The target is UBP-type domain-containing protein.

Target sequence: MPSNGSCSHISSITTVKRPKRRQCAECMKIGATWVHLRTCQECGTTLCCDDSPNQHATKHARATGHPVIASAEPGERWLYCYPDEAFDEY

Starting minibinder: QQLSRRNQLFRQYRRARKRIRREIQQVEAKAKSGDPEAIRRIQELYEELVRLPYKYFGNPRLYRKFQII

Co-folded model of the target and the binder:
């Protein structure tokens, strides 16, 4: 199936995890900055986006295999699946 | 059907953007050291990067939040 209803990782999400704190957890450990935030839908960790210097969300996905992030920016309701390279709005 | 085509369009856009940014990284050191060929190349790449969202989306403001993972 194409990426719509066929992305099982996104379709398995019934409740989107929201950030506990509006900060990149990994950036805080090293005193770094971020641009925008993403929240991992497997473990709930909030991490910085690909325009950020450290790209922690993508590094986390590569290291853990956790497939889906959600935007943690106010007013944004979208998910991204790394294996399927697919966005979906909710 | 529309979600599949939108995802394919974003995939193509992100792949093209990733290629351009990788090339910028490859020539960045020479451009910073003043190499004229590298400076010209990196300017061309940034111009391409600015035009890229318009190539793929027409009105990129409507899709800006999806362009960066």

All structures and effects on binding here come from computational prediction, not measurement.

For K18R, I68L and I69V together, predicted binding is lower than for the starting design, which remains the baseline. Neither design can be placed reliably on the target, so contacts cannot explain the difference.

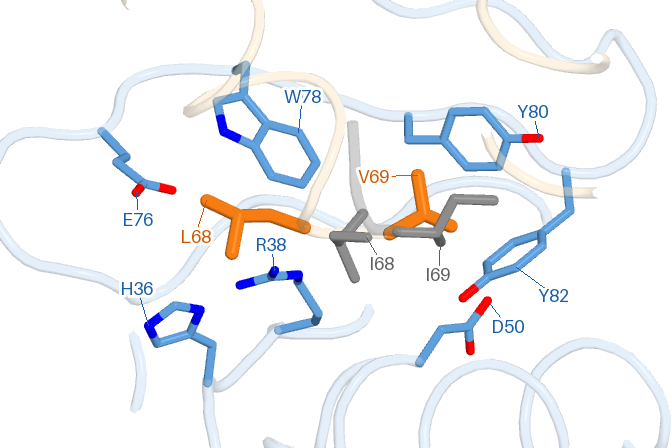
I69V and I68L near target Arg38, Asp50 and Tyr80, with old side chains gray, new ones orange and target residues blue. Dashes in these pictures mark polar contacts in a single prediction; a bond that most other predictions lack is treated as absent in the text.

The L49K, K65G, F66P variant is predicted to leave the binder far better able to bind, and becomes the baseline. A defined pose appears, with the binder's loop residue Pro66 against target Trp78 and Phe87, which Gly65 grazes. Lys49, in helix 2, has no consistent contact. Flexible glycine beside rigid proline may fit the loop to these aromatic rings, though no change is isolated.

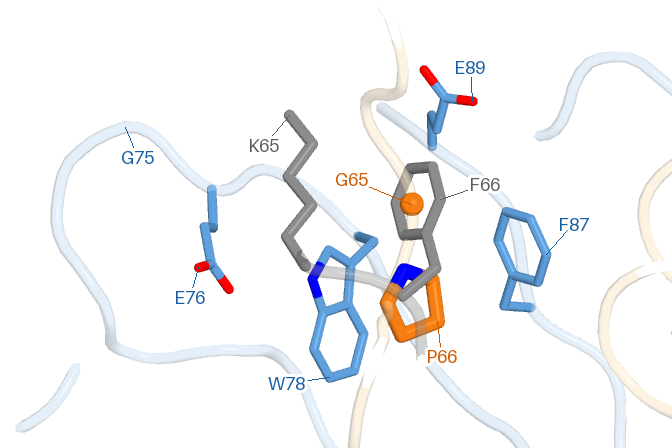
F66P and K65G near target Trp78, Phe87 and Glu89.

If Y63I, P66Y and I69W are applied, binding is expected to fall sharply. In the baseline loop, Tyr63 rests on target Phe87, Pro66 on Trp78 and Phe87, and Ile69 on Tyr80 and Tyr82. The variant has no dependable pose, perhaps because the larger rings at 66 and 69 do not fit.

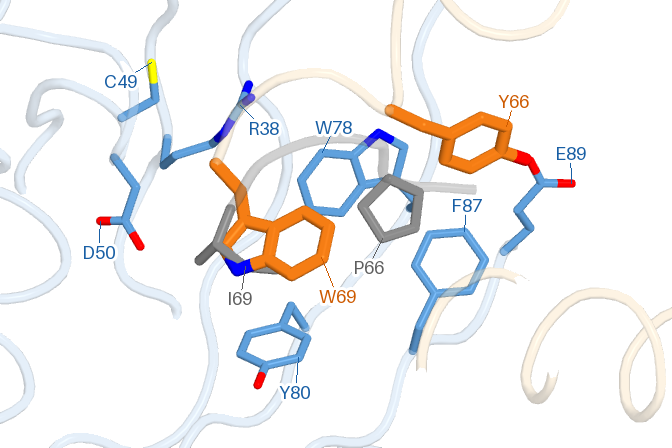
I69W and P66Y near target Asp50, Trp78, Tyr80 and Phe87.

The modelled effect of S4L, N7L and I68A on binding is a reduction from the baseline. Binder position 4 stays peripheral. In helix 1, Leu7 keeps Asn7's packing but cannot make its hydrogen bond to the target's Phe87 backbone. Ala68 holds the backbone bond to target Arg38 while giving up packing on Cys49 and Asp50. Either loss could contribute.

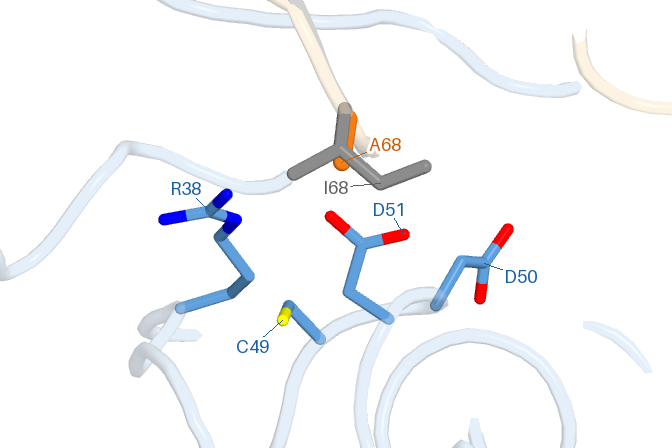
I68A near target Arg38, Cys49, Asp50 and Asp51.

Of the baseline and the R17M, Y63Q, I68L variant, the better predicted binder is the baseline, by far. Neutral methionine cannot form the salt bridge from helix 1's Arg17 to target Asp51, and both loop changes alter side chains that lie against the target. With no settled pose, the cause remains uncertain.

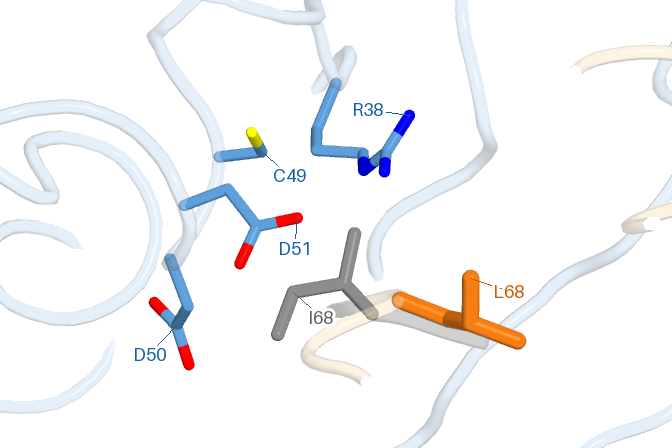
I68L near target Arg38, Cys49, Asp50 and Asp51.

For Q1H, F10I and R64K, computed binding is much lower, and the binder's placement becomes uncertain. In the baseline, Gln1 has no stable partner, Arg64 lies against target Glu89, and Phe10 in helix 1 meets target Tyr80 and Phe87. Smaller, branched isoleucine may cover those rings poorly.

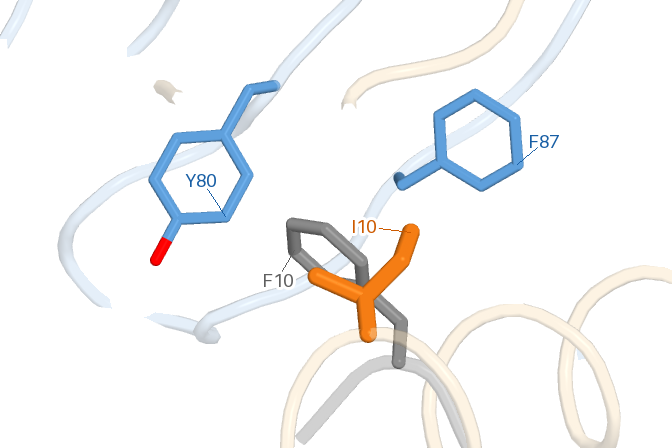
F10I near target Tyr80 and Phe87.

The L3M, R17W, K18R variant is predicted to bind better and is carried forward. Trp17 trades the salt bridge with target Asp51 for packing across Asp50 and Asp51, suggesting that a broad ring can suit this acidic loop. Binder Met3 makes only light contact, and Arg18 sits near the like charge of target Arg62. Binder Arg11 also swaps its bonds to the target backbone for a salt bridge with Glu85, so the source of the gain is unclear.

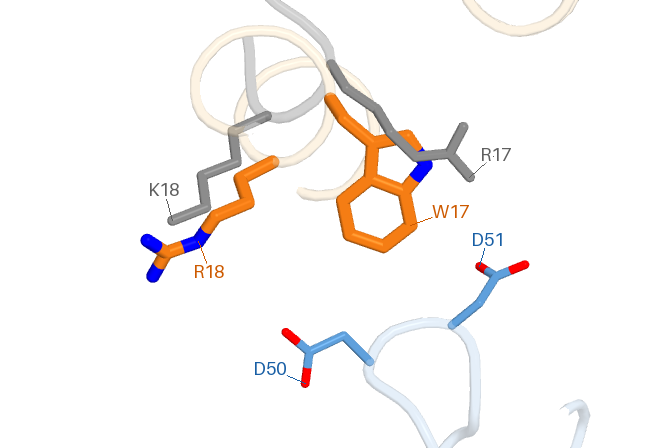
R17W and K18R with target Asp50 and Asp51.

If R6P, R21E and Y63I are applied, predicted binding drops steeply, leaving no reliable pose. Proline removes binder Arg6's salt bridges to target Asp88 and Glu89 and may disturb helix 1. Glu21 puts negative charge where arginine bonds to the backbone of target Asp50 and Ser52. The baseline's Tyr63 only brushes target Phe87.

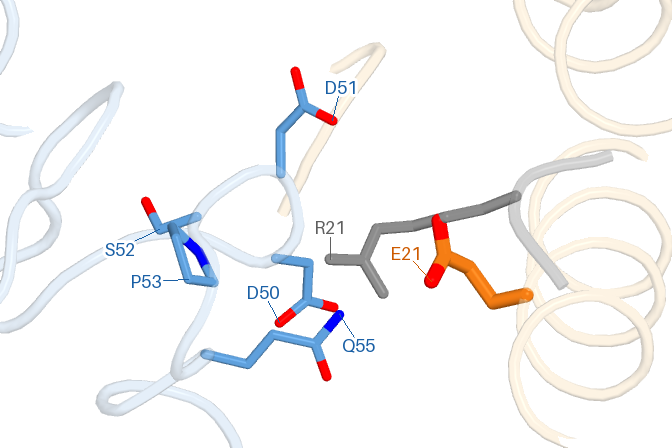
R21E near target Asp50, Asp51 and Ser52.

The computed effect of Q25D, K30A and I68A on binding is an improvement, making this the baseline. Neither helix 1 position has a lasting target contact, before or after. Ala68 sheds isoleucine's packing but keeps the backbone bond to target Arg38. Binder Ile69 gains a backbone hydrogen bond to target Asp50, and binder Arg11 returns to the backbone of Asp84 and Glu85. Alanine may let the tail settle, but I68A also appears in an earlier losing variant, so context matters.

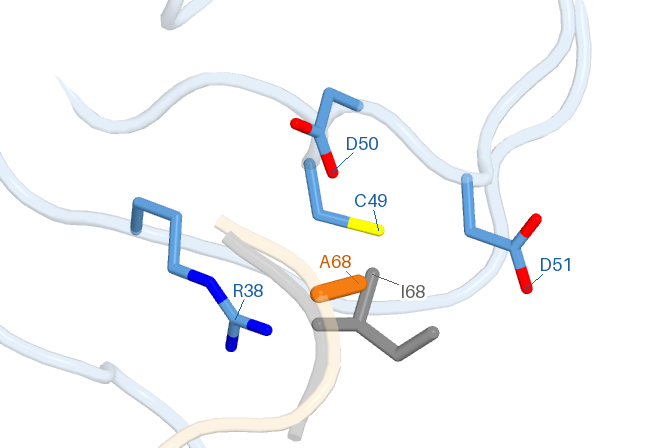
I68A beside target Arg38, Cys49, Asp50 and Asp51.

Between the baseline and the Y13M, G65P, P66M variant, predicted binding strongly favors the baseline. Binder position 13 stays off the interface. Pro65 now meets target Glu76 and Trp78, while Met66 keeps only Phe87. The pose moves and binder Ile69 loses its bond to target Asp50, suggesting that relocating the proline misdirects the tail.

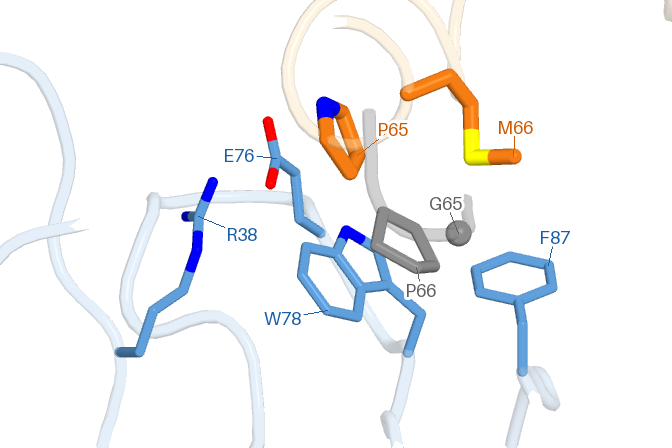
G65P and P66M near target Glu76, Trp78 and Phe87, with the old binder overlaid on the new pose.

For N7Q, R64E and P66F, modelled binding is far lower, with no clear docking position. Longer Gln7 may miss the hydrogen bond to the target's Phe87 backbone, Glu64 may repel target Glu89, and Phe66 gives up proline's compact fit on target Trp78 and Phe87. Their effects cannot be separated.

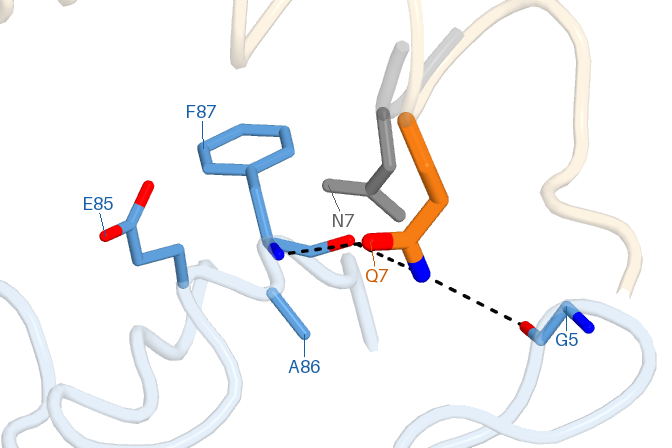
N7Q near target Glu85, Ala86 and Phe87.

The Q8R, G65P, P66M variant is expected to be much less able to bind. Binder position 8 has no regular partner either way. Again Pro65 takes over target Trp78, Met66 retains Phe87, and the tail's bond to Asp50 disappears. The same result with a different third change points to the loop pair.

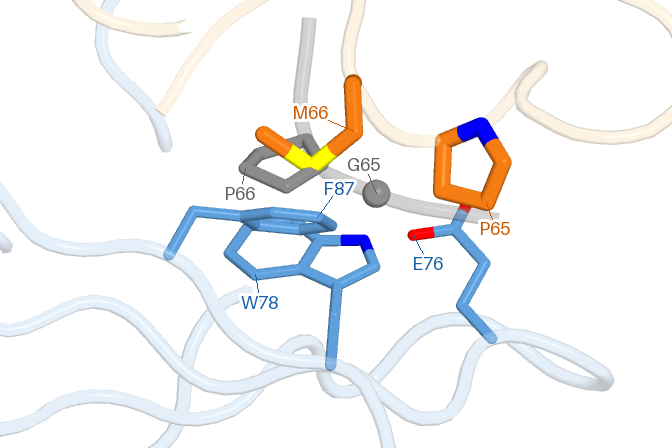
G65P and P66M beside target Glu76, Trp78 and Phe87, with the old binder overlaid on the new pose.

If R6P, R14Y and A68G are applied, binding is predicted to go down markedly. Pro6 loses the salt bridges to target Asp88 and Glu89. In helix 1, Tyr14 packs against target Asp50 and hydrogen-bonds to it, but lacks arginine's charge pairing. Gly68 loses the backbone bond to target Arg38, possibly through added flexibility.

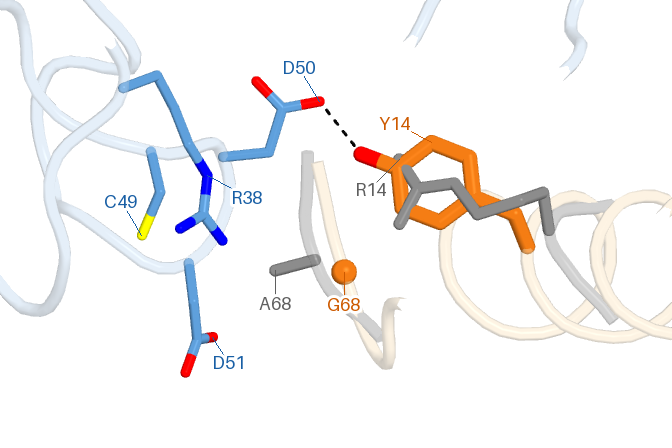
A68G and R14Y near target Arg38 and Asp50.

Judged against the baseline, the effect of R6T, Y63F and I69L is a large reduction in predicted binding. Thr6 still lies on target Phe87 but forms no salt bridges, hinting that packing alone is insufficient there. The binder shifts: Phe63 loses a faint contact, and Leu69 keeps target Tyr80 but leaves Tyr82 and the target's own Ile69. Its backbone bond moves from target Asp50 to Arg38.

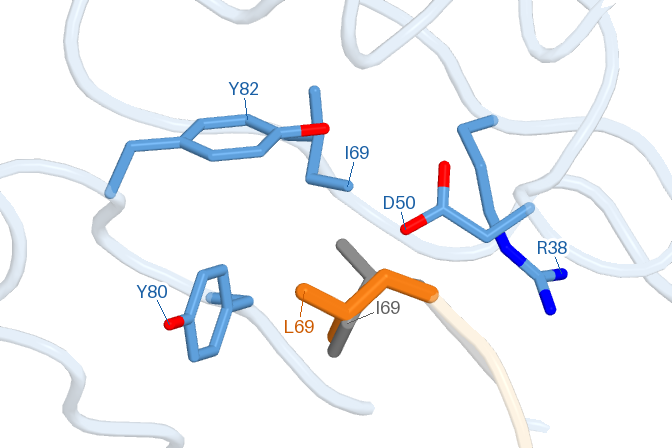
I69L near target Arg38, Asp50, Ile69, Tyr80 and Tyr82.

Of the baseline and the Q12L, R64K, P66M variant, the baseline is computed to bind far better. Binder position 12 remains without a stable contact. Lys64 skims target Glu76 instead of Gly75, Trp78 and Glu89, and Met66 keeps target Trp78 but loses Phe87. The pose changes and the tail's Asp50 bond goes, consistent with proline holding the loop in shape.

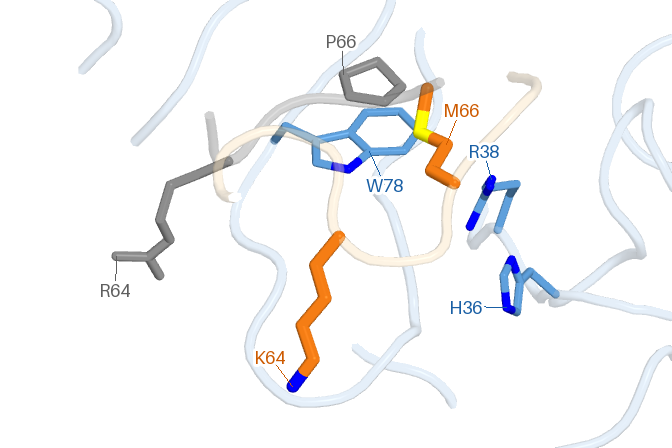
P66M and R64K near target Arg38 and Trp78, with the old binder overlaid on the new pose.

For P36E, R64H and P66F, predicted binding is much lower. Position 36, in the binder's helix 2, stays out of steady contact, and His64 only grazes target Glu76. Phe66 reaches target Trp78 but not Phe87, and the tail again loses its Asp50 bond. Proline's geometry seems to matter more than hydrophobic bulk.

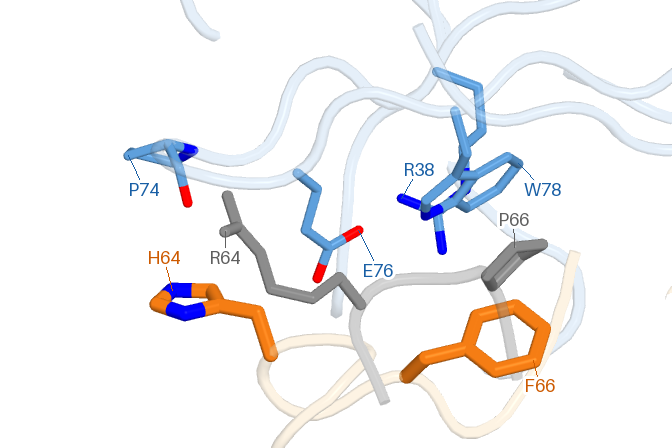
P66F and R64H near target Glu76 and Trp78, with the old binder overlaid on the new pose.

The best design carries L3M, R17W, K18R, Q25D, K30A, L49K, K65G, F66P and I68A. It has a confidently modelled interface and is predicted to bind far better than the start.

Final sequence: QQMSRRNQLFRQYRRAWRRIRREIDQVEAAAKSGDPEAIRRIQELYEEKVRLPYKYFGNPRLYRGPQAI

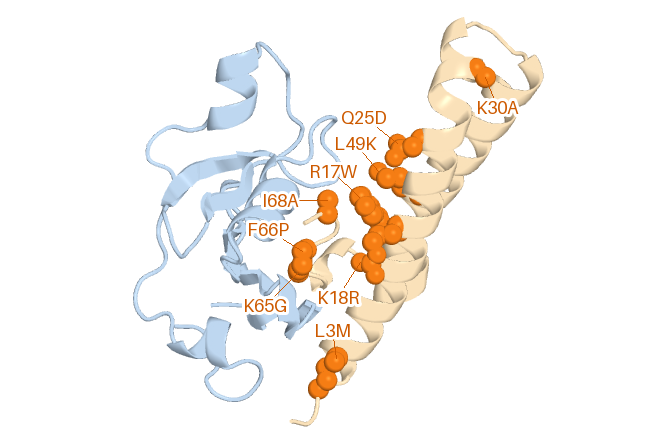
The final complex, with the target pale blue, the binder pale orange and side chains that differ from the start as orange spheres.

The predictions favor a binder that meets the target's acidic residues with positive charge. In the final model, binder Arg6 pairs with Asp88 and Glu89, Arg14 with Asp50, and Arg21 and Lys49 with Asp51. Helix 1 also supplies aromatic packing, with Phe10 on target Tyr80 and Phe87 and Trp17 over Asp50 and Asp51. Its polar Asn7 and Arg11 hydrogen-bond to the target's backbone.

In the binder's tail, the predictions favor glycine at 65, proline at 66 spanning target Trp78 and Phe87, and alanine at 68 with its backbone bonded to target Arg38. Isoleucine at 69 bonds through its backbone to target Asp50 and rests against target Ile69, Tyr80 and Tyr82. They disfavor variants that remove the charge at 6 or 14, put an acid at 21, move the proline to 65 or place a bulky side chain at 66. Because every variant combines changes, these preferences at single positions remain inferences.